The target is a DUF2188 domain-containing protein from Bacillaceae, possibly a single domain of the full protein. The binding site combines hydrophobic strand residues with charged and polar loops, and the binder is an antibody Fv. All structures and binding effects are computational predictions, with no experimental measurement behind them.

Target sequence: MSRMIVTVKRGKKWANILDGNYRSSSTHLTQQDAIEVAKNRAQQKGYEHVIYRKDGTIREVNKYLPLTIQK

Starting Fv: VH: EVQLVESGGNLVQPGGSLRLSCEVSGFTIRYYYMSWVRQAPGQGLEWLSIIINNGKTHYAESVKDRFTISRPDSKNTLYLQMNSLRAEDTGTYFCARSLGGEGAGLDVWGQGTTVTVSS VL: DIQMTQSPSSLSASVGDRVTITCQASQDISDDLNWYQQKPGKAPKLLIYGADTLHTGVSSKFSGSGSGTHFTLTISSLQPEDIATYYCQQTYTPRSSFGGGTKVEIK

This is the structural model for those sequences.
Amino acid sequence: MSRMIVTVKRGKKWANILDGNYRSSSTHLTQQDAIEVAKNRAQQKGYEHVIYRKDGTIREVNKYLPLTIQK
Amino acid sequence: EVQLVESGGNLVQPGGSLRLSCEVSGFTIRYYYMSWVRQAPGQGLEWLSIIINNGKTHYAESVKDRFTISRPDSKNTLYLQMNSLRAEDTGTYFCARSLGGEGAGLDVWGQGTTVTVSS
Amino acid sequence: DIQMTQSPSSLSASVGDRVTITCQASQDISDDLNWYQQKPGKAPKLLIYGADTLHTGVSSKFSGSGSGTHFTLTISSLQPEDIATYYCQQTYTPRSSFGGGTKVEIK
């Protein structure tokens, strides 16, 4: 399975969490800002990017191929 | 409909083993962190274990080395393997879901399965 | 590991009363504290996460506050359906822990 980064509501902020980590890698005031940061990282590394709604349901799942790997 | 349904609770002798199952519907288990929590009769809640979305696991000291949480990739099911059971392991066992680690709440719970460890 | 101490262990109040329950952590846990309601014979229900954030679908009669080591859950107007045991939980560390619970009854 590819690794994933998730974007979730955390209190009054939005957090990006790389799988395998308990603590968030970044936090942001808006979902849009969190999504933008996590998407950039996911595109570069070929991660799956899972975006959650405020209520904990999945809004979107995006799968990327790593920019540095060809074949 | 999001649901968690525990099963496998039973009467077992001290030193015995038991495997609990938590069947998941309405979401893909891979995208969430999953926990086991137990409650002895008339007592409070005790956190036991968590498996995070990459498969890393953490355990309460009271069950470390005796219990194993697992989440096979091909199934929407969480397991708790319990070995070397003791009388103090008697209680209701809940599985529960959370979104991430720090500051995350257990937002969906099963109804529990009862384990009794008695001679 | 982090110990969570709830007080009081039980309380009795009248319908309509404002009820406050406290939870104390043995070390700084930032705002990584959750509150649950459990009725007899039922699974717990998440009320508040991240110290002060109301879970989706939970009544605004419940509110949470605090950070660091001292946290409170407030029920603005106690009603018969609020008879339950309330638990706090820290998730600051992967090895989580619950408080001992506060049983709430009506006089």

Numbering is sequential along each chain. H: and L: mark the binder's heavy and light chains, and unprefixed residues belong to the target. Initially, CDR-H1 lies against M4, E48, V50, Y52 and I58, CDR-H2 meets D19 and G20, and CDR-H3 reaches R10 and, along with CDR-L3, Y22 and R23. Each mutant is built on and compared with the baseline, the best design so far.

The first mutant combines Y to F at position H:31 with L to P at position H:99, and predicted engagement is essentially unchanged. H:F31 loses the hydroxyl that hydrogen-bonds to E48, but keeps its packing on M4, V50 and I58 and adds V61. In CDR-H3, H:P99 gains V8 and gives up a backbone hydrogen bond to R10. Neither change is retained.

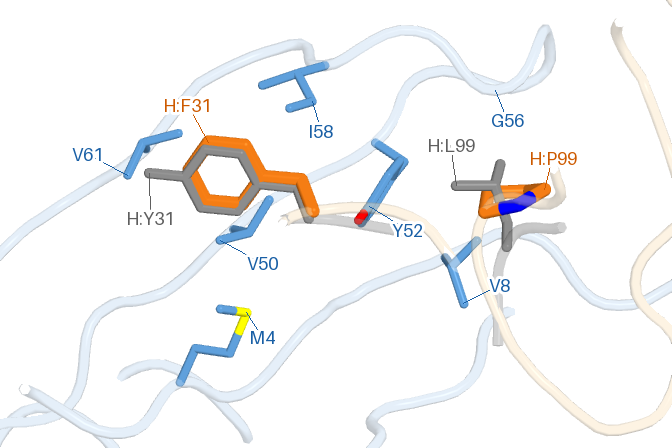
Y to F at H:31 and L to P at H:99 near M4, V8, V50, Y52 and I58, with old side chains gray, new ones orange and target residues blue. Each close-up shows one of several predicted models, with close polar atoms joined by dashes; the text goes by what most predictions agree on, which may be fewer bonds.

With Y to F at position H:31 and N to Y at position H:54, affinity improves in silico, and both changes enter the baseline. H:F31 again sheds E48 while staying on the hydrophobic strand surface, which plausibly suits a nonpolar ring. In CDR-H2, H:Y54 keeps D19 and exchanges G20 for R3. This mutant cannot apportion the gain between them.

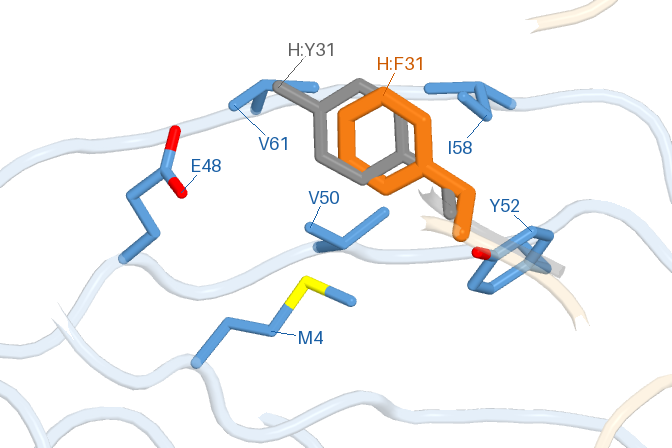
Y to F at H:31 beside M4, E48, V50, Y52 and I58.

A mutant with I to V at position H:52, Y to F at position H:54, L to S at position H:99 and G to W at position H:101 is predicted to bind far worse than the baseline. No reliable pose emerges, so the cause is unresolved. Smaller side chains may weaken packing on Y22 and Y52, or tryptophan may not fit where glycine grazed Y22.

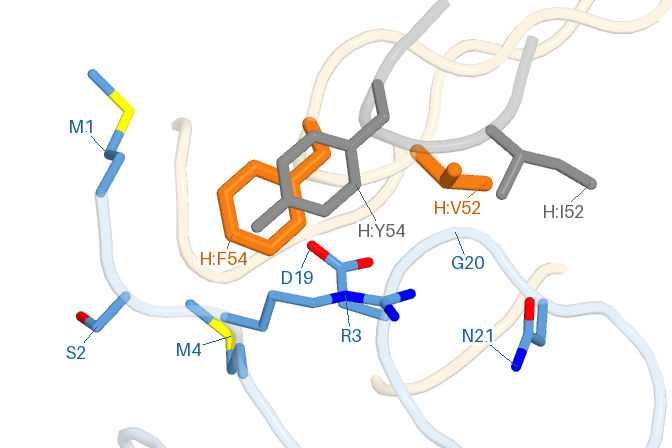
Y to F at H:54 and I to V at H:52 near R3, D19, G20 and N21.

According to the prediction, Y to S at position H:33 with G to V at position H:101 binds far worse, again without a dependable pose. H:Y33 had packed on N21 and hydrogen-bonded to its backbone, which serine is probably too short to reach. Both mutants lacking a pose replace H:G101, hinting at limited room there, though neither isolates that change.

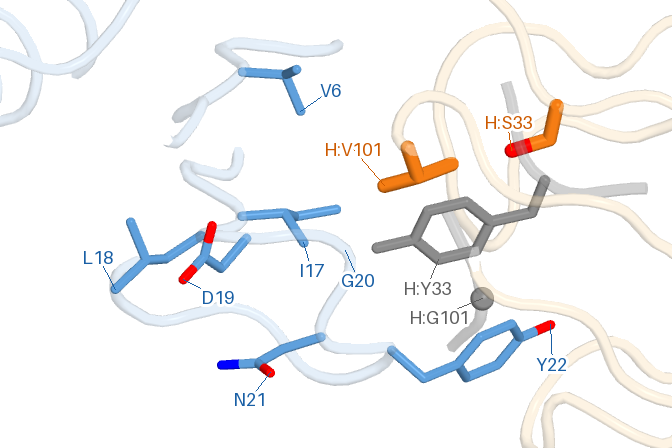
Y to S at H:33 and G to V at H:101 near I17, G20, N21 and Y22.

The computed outcome of I to L at position H:52 with H to Q at position L:55 is an improvement, and both are kept. H:L52 touches G20 and Y22 as isoleucine did, while L:55 has no stable target contact before or after. Nearby, H:Y33 gains a hydrogen bond to the G20 backbone and H:K56 leaves G20. These small shifts do not clearly explain the gain.

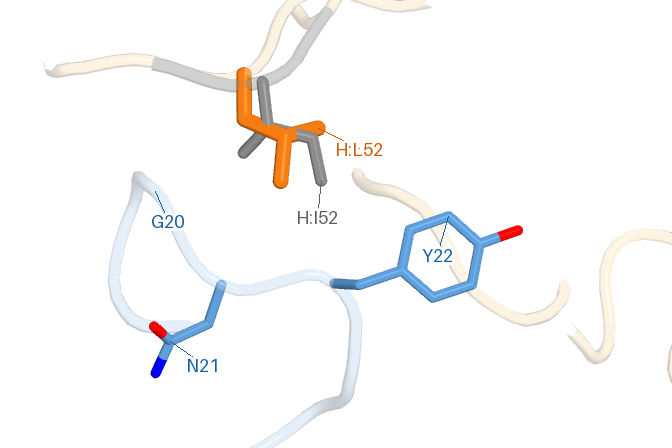
I to L at H:52 beside G20, N21 and Y22.

For L to P at position H:99 alone, modelled affinity declines. Proline keeps V8 and Y52 but loses G56 and the backbone hydrogen bond to R10, and H:Y33 loses contacts with G20 and N21. Proline lacks an amide hydrogen and restricts the backbone, which may be costly in this background.

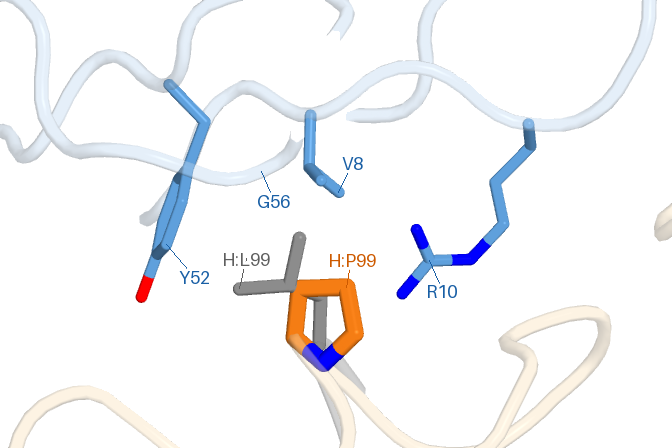
L to P at H:99 among V8, R10, Y52 and G56.

Versus the baseline, N to Y at position H:53 with T to S at position L:53 is expected to bind better, and both carry forward. H:N53 contacted only D19, with a hydrogen bond, whereas H:Y53 spreads over M4, V6, I17 and D19. Covering this largely hydrophobic patch is the likelier source of the gain, since L:S53 in CDR-L2 only brushes G11 and K12. H:E102 also gains a salt bridge to R10.

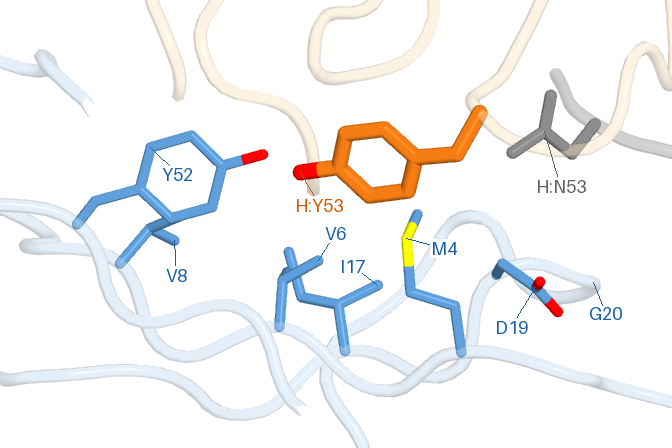
N to Y at H:53 beside M4, V6, I17 and D19.

The prediction for E to W at position H:102 with T to W at position L:93 is far weaker binding. H:W102 packs on R10, I17 and Y22, but forfeits the glutamate's salt bridge to R10 and hydrogen bonds to S24. L:W93 preserves the backbone hydrogen bond to Y22. Aromatic bulk appears a poor substitute for a carboxylate at this basic, polar site.

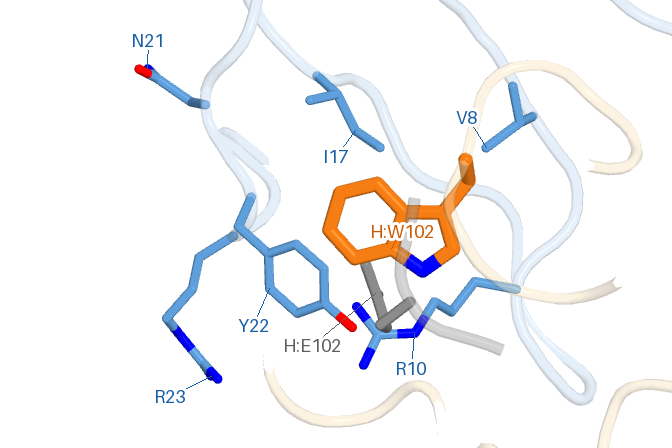
E to W at H:102 near R10, I17, Y22 and R23, with the old binder laid onto the new pose.

Reverting Y to N at position H:54 improves predicted engagement and gives a new baseline. Asparagine leaves R3, keeps D19, and both packs on G20 and hydrogen-bonds to its backbone. A small polar residue seems to suit this loop now that H:53 is aromatic. The earlier gain may therefore have come from H:F31, although the background differs.

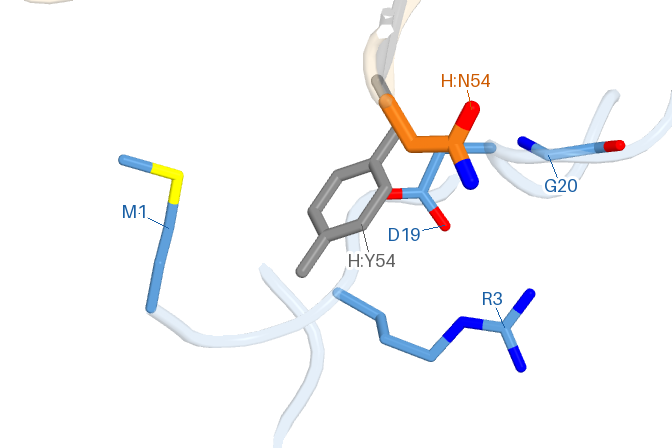
Y to N at H:54 near R3, D19 and G20.

With F to Y at position H:31 and Y to N at position H:53, affinity falls sharply in silico. H:Y31 regains the hydrogen bond to E48, while H:N53 trades all its packing for a hydrogen bond to the G20 backbone. H:E102 also loses S24. The new polar contacts apparently do not make up for these losses.

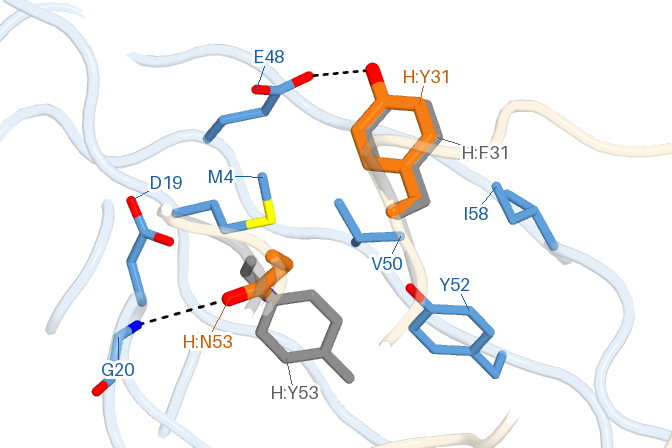
F to Y at H:31 and Y to N at H:53 near M4, G20, E48 and V50.

Y to D at position H:32 with Y to N at position H:33 is predicted to bind far worse than the baseline. H:D32 hydrogen-bonds to Y52, but loses the ring's packing there and its bond to the G56 backbone. H:N33 holds neither N21 nor Y22. Short polar side chains seem unable to replace tyrosine's reach and surface.

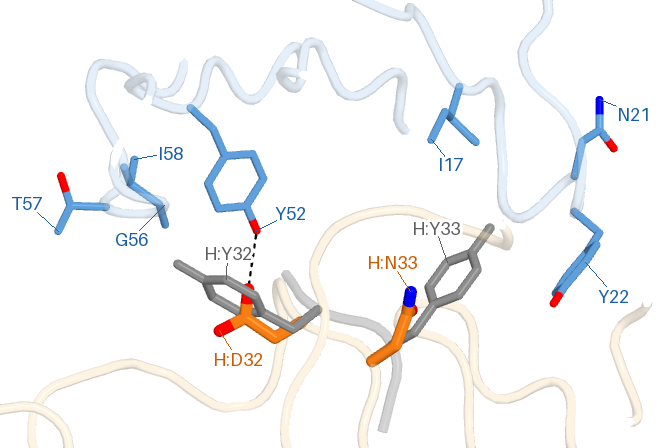
Y to D at H:32 and Y to N at H:33 near N21, Y22, Y52 and G56.

According to the model, Y to Q at position H:53 binds worse. Glutamine touches only G20, abandoning M4, V6, I17 and D19, and H:E102 again loses S24. As a single change, this directly supports the contribution of H:Y53.

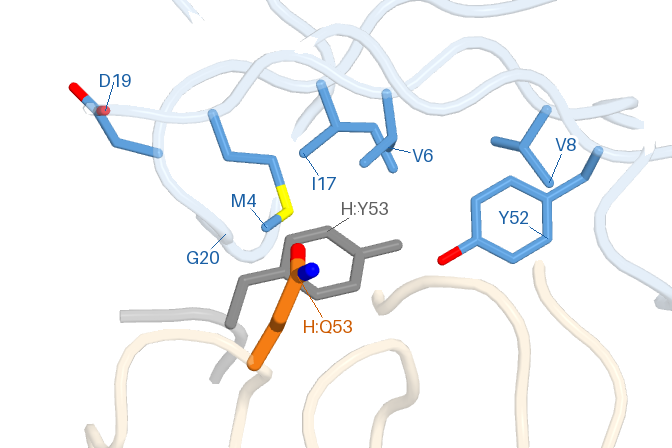
Y to Q at H:53 near M4, V6, I17, D19 and G20.

The computed outcome of Y to W at position H:53 is a large loss. Tryptophan keeps all of tyrosine's partners and adds G20, so local contacts do not explain the result. Elsewhere, H:E102 loses S24 while gaining a salt bridge to R23, and L:D32 loses its own bridge to R23. The larger ring may shift the fit of the whole Fv.

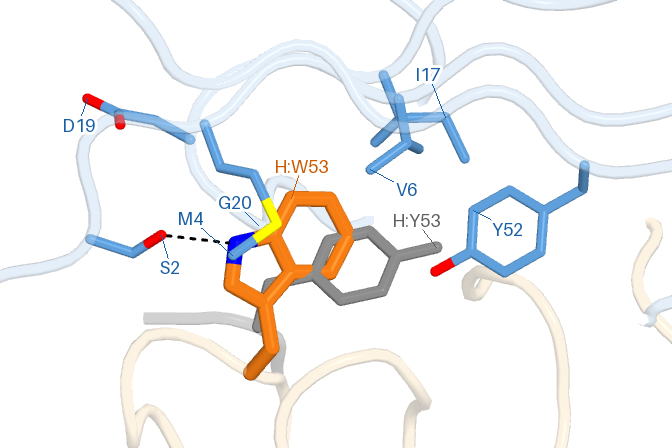
Y to W at H:53 beside M4, V6, I17, D19 and G20.

With L to P at position H:99, A to S at position H:104, D to E at position L:32 and R to V at position L:95, modelled affinity improves, and all are adopted. In CDR-L1, the longer L:E32 keeps the salt bridge to R23 and adds one to R10, while H:E102 gains a bridge to R23. H:P99 retains leucine's packing on Y52 and G56, and neither H:S104 nor L:V95 has a persistent target contact. Better charge pairing is a plausible cause, but no change is isolated, and proline alone was previously unfavorable.

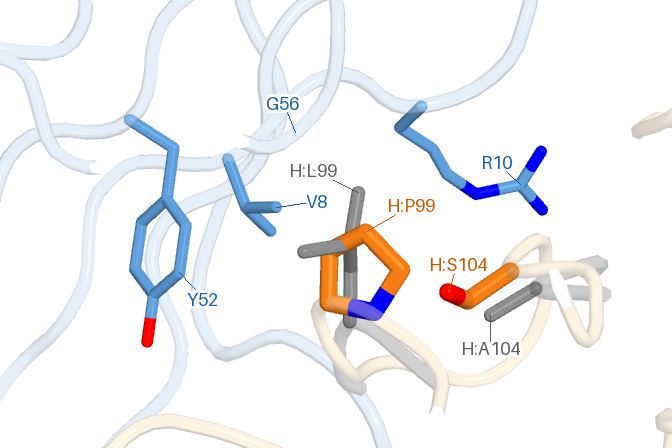
L to P at H:99 and A to S at H:104 near V8, R10, Y52 and G56.

Versus this baseline, G to S at position H:100 with D to Y at position L:52 is expected to bind far worse. H:S100, like glycine, only grazes V8 and I17, while L:Y52 loses the backbone hydrogen bond to K12. Packing on Y22, G56 and R10 is also reduced. Altered CDR-H3 geometry or removal of an acid near K12 could be responsible.

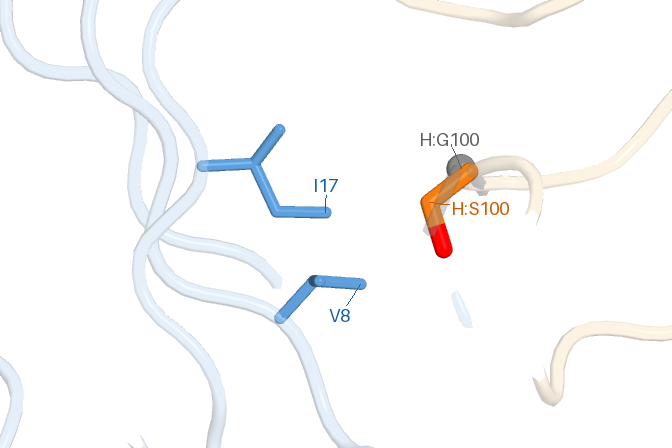
G to S at H:100 beside V8 and I17.

The prediction for F to L at position H:31, E to D at positions H:102 and L:32, and T to D at position L:93 is far weaker binding. H:L31 loses V50 and V61, and L:D93 loses the backbone hydrogen bond to Y22. The aspartates at H:102 and L:32 still pair with R10 and R23, but no longer pack on R10. Preserving charge evidently does not suffice when these other contacts go.

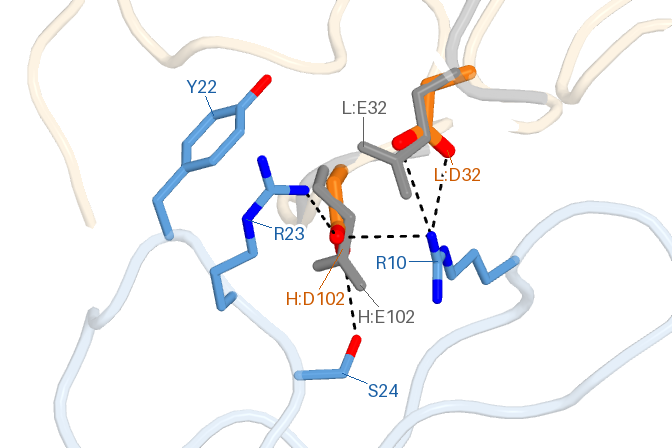
E to D at H:102 and L:32 near R10, Y22, R23 and S24.

Combining F to Y at position H:31, L to I at position H:52, Y to T at position H:53 and E to D at position L:32 produces a large predicted loss. H:Y31 recovers E48, but H:I52 and H:T53 make only glancing contact with Y22 and the M4 patch, respectively, and L:D32 no longer bridges to R23. The loss is consistent with reduced packing and reach at several sites.

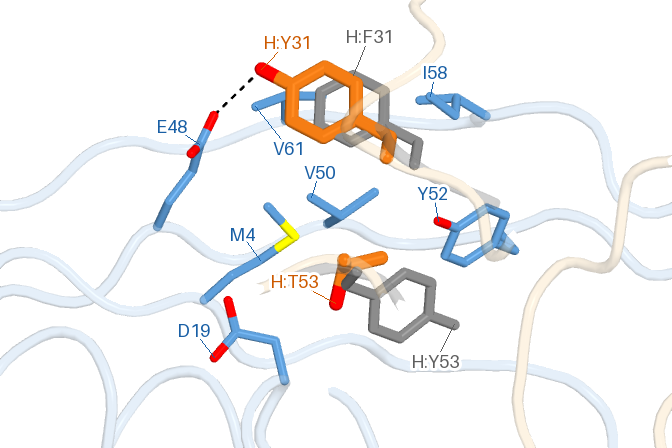
F to Y at H:31 and Y to T at H:53 near M4, D19, E48 and V50.

With L to H at position H:52 and D to L at position L:31, affinity drops steeply in silico. Histidine hardly reaches Y22, where leucine packed, and L:L31 cannot form the aspartate's salt bridge to R10. H:Y33 also loses its packing on Y22, and H:E102 its bridge to R10. Either change may drive the decline.

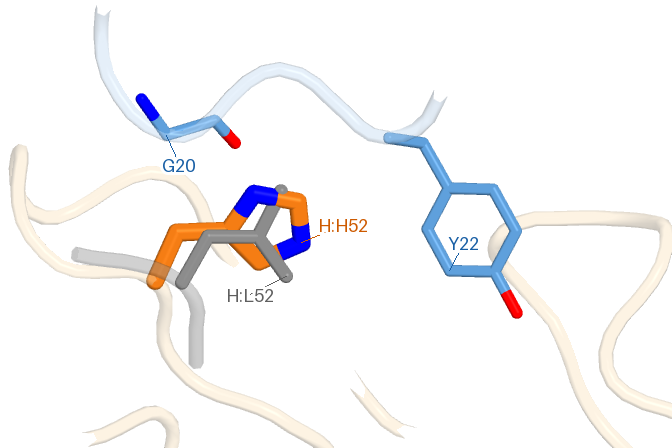
L to H at H:52 beside G20 and Y22.

The best design overall is the baseline that introduced L:E32, which has a confidently modelled interface and is predicted to bind far better than the start. Its retained changes are H:F31, H:L52, H:Y53, H:P99, H:S104, L:E32, L:S53, L:Q55 and L:V95.

Final Fv: VH: EVQLVESGGNLVQPGGSLRLSCEVSGFTIRFYYMSWVRQAPGQGLEWLSIILYNGKTHYAESVKDRFTISRPDSKNTLYLQMNSLRAEDTGTYFCARSPGGEGSGLDVWGQGTTVTVSS VL: DIQMTQSPSSLSASVGDRVTITCQASQDISDELNWYQQKPGKAPKLLIYGADSLQTGVSSKFSGSGSGTHFTLTISSLQPEDIATYYCQQTYTPVSSFGGGTKVEIK

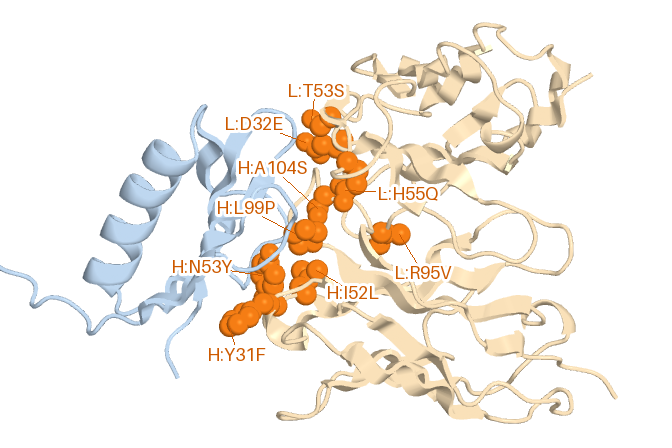
The final complex, with the target pale blue, the binder pale orange and side chains that differ from the start as orange spheres.

For this target, the predictions favor aromatic cover of the hydrophobic strands, with phenylalanine at H:31 on M4, V50, I58 and V61, and tyrosine at H:32 on Y52. The best-isolated preference is for tyrosine at H:53, over M4 and V6, and for asparagine beside it at H:54. Y22 is best held by H:Y33, H:L52 and the CDR-L3 backbone. R10 and R23 call for acids, namely glutamate at H:102 and L:32 and aspartate at L:31.

The predictions disfavor glutamine or tryptophan at H:53, and proline at H:99 as a lone change. On evidence from combined changes, they also argue against short polar residues in place of the interface tyrosines, removal of the acids facing the basic loops, and replacement of the glycines at H:100 and H:101.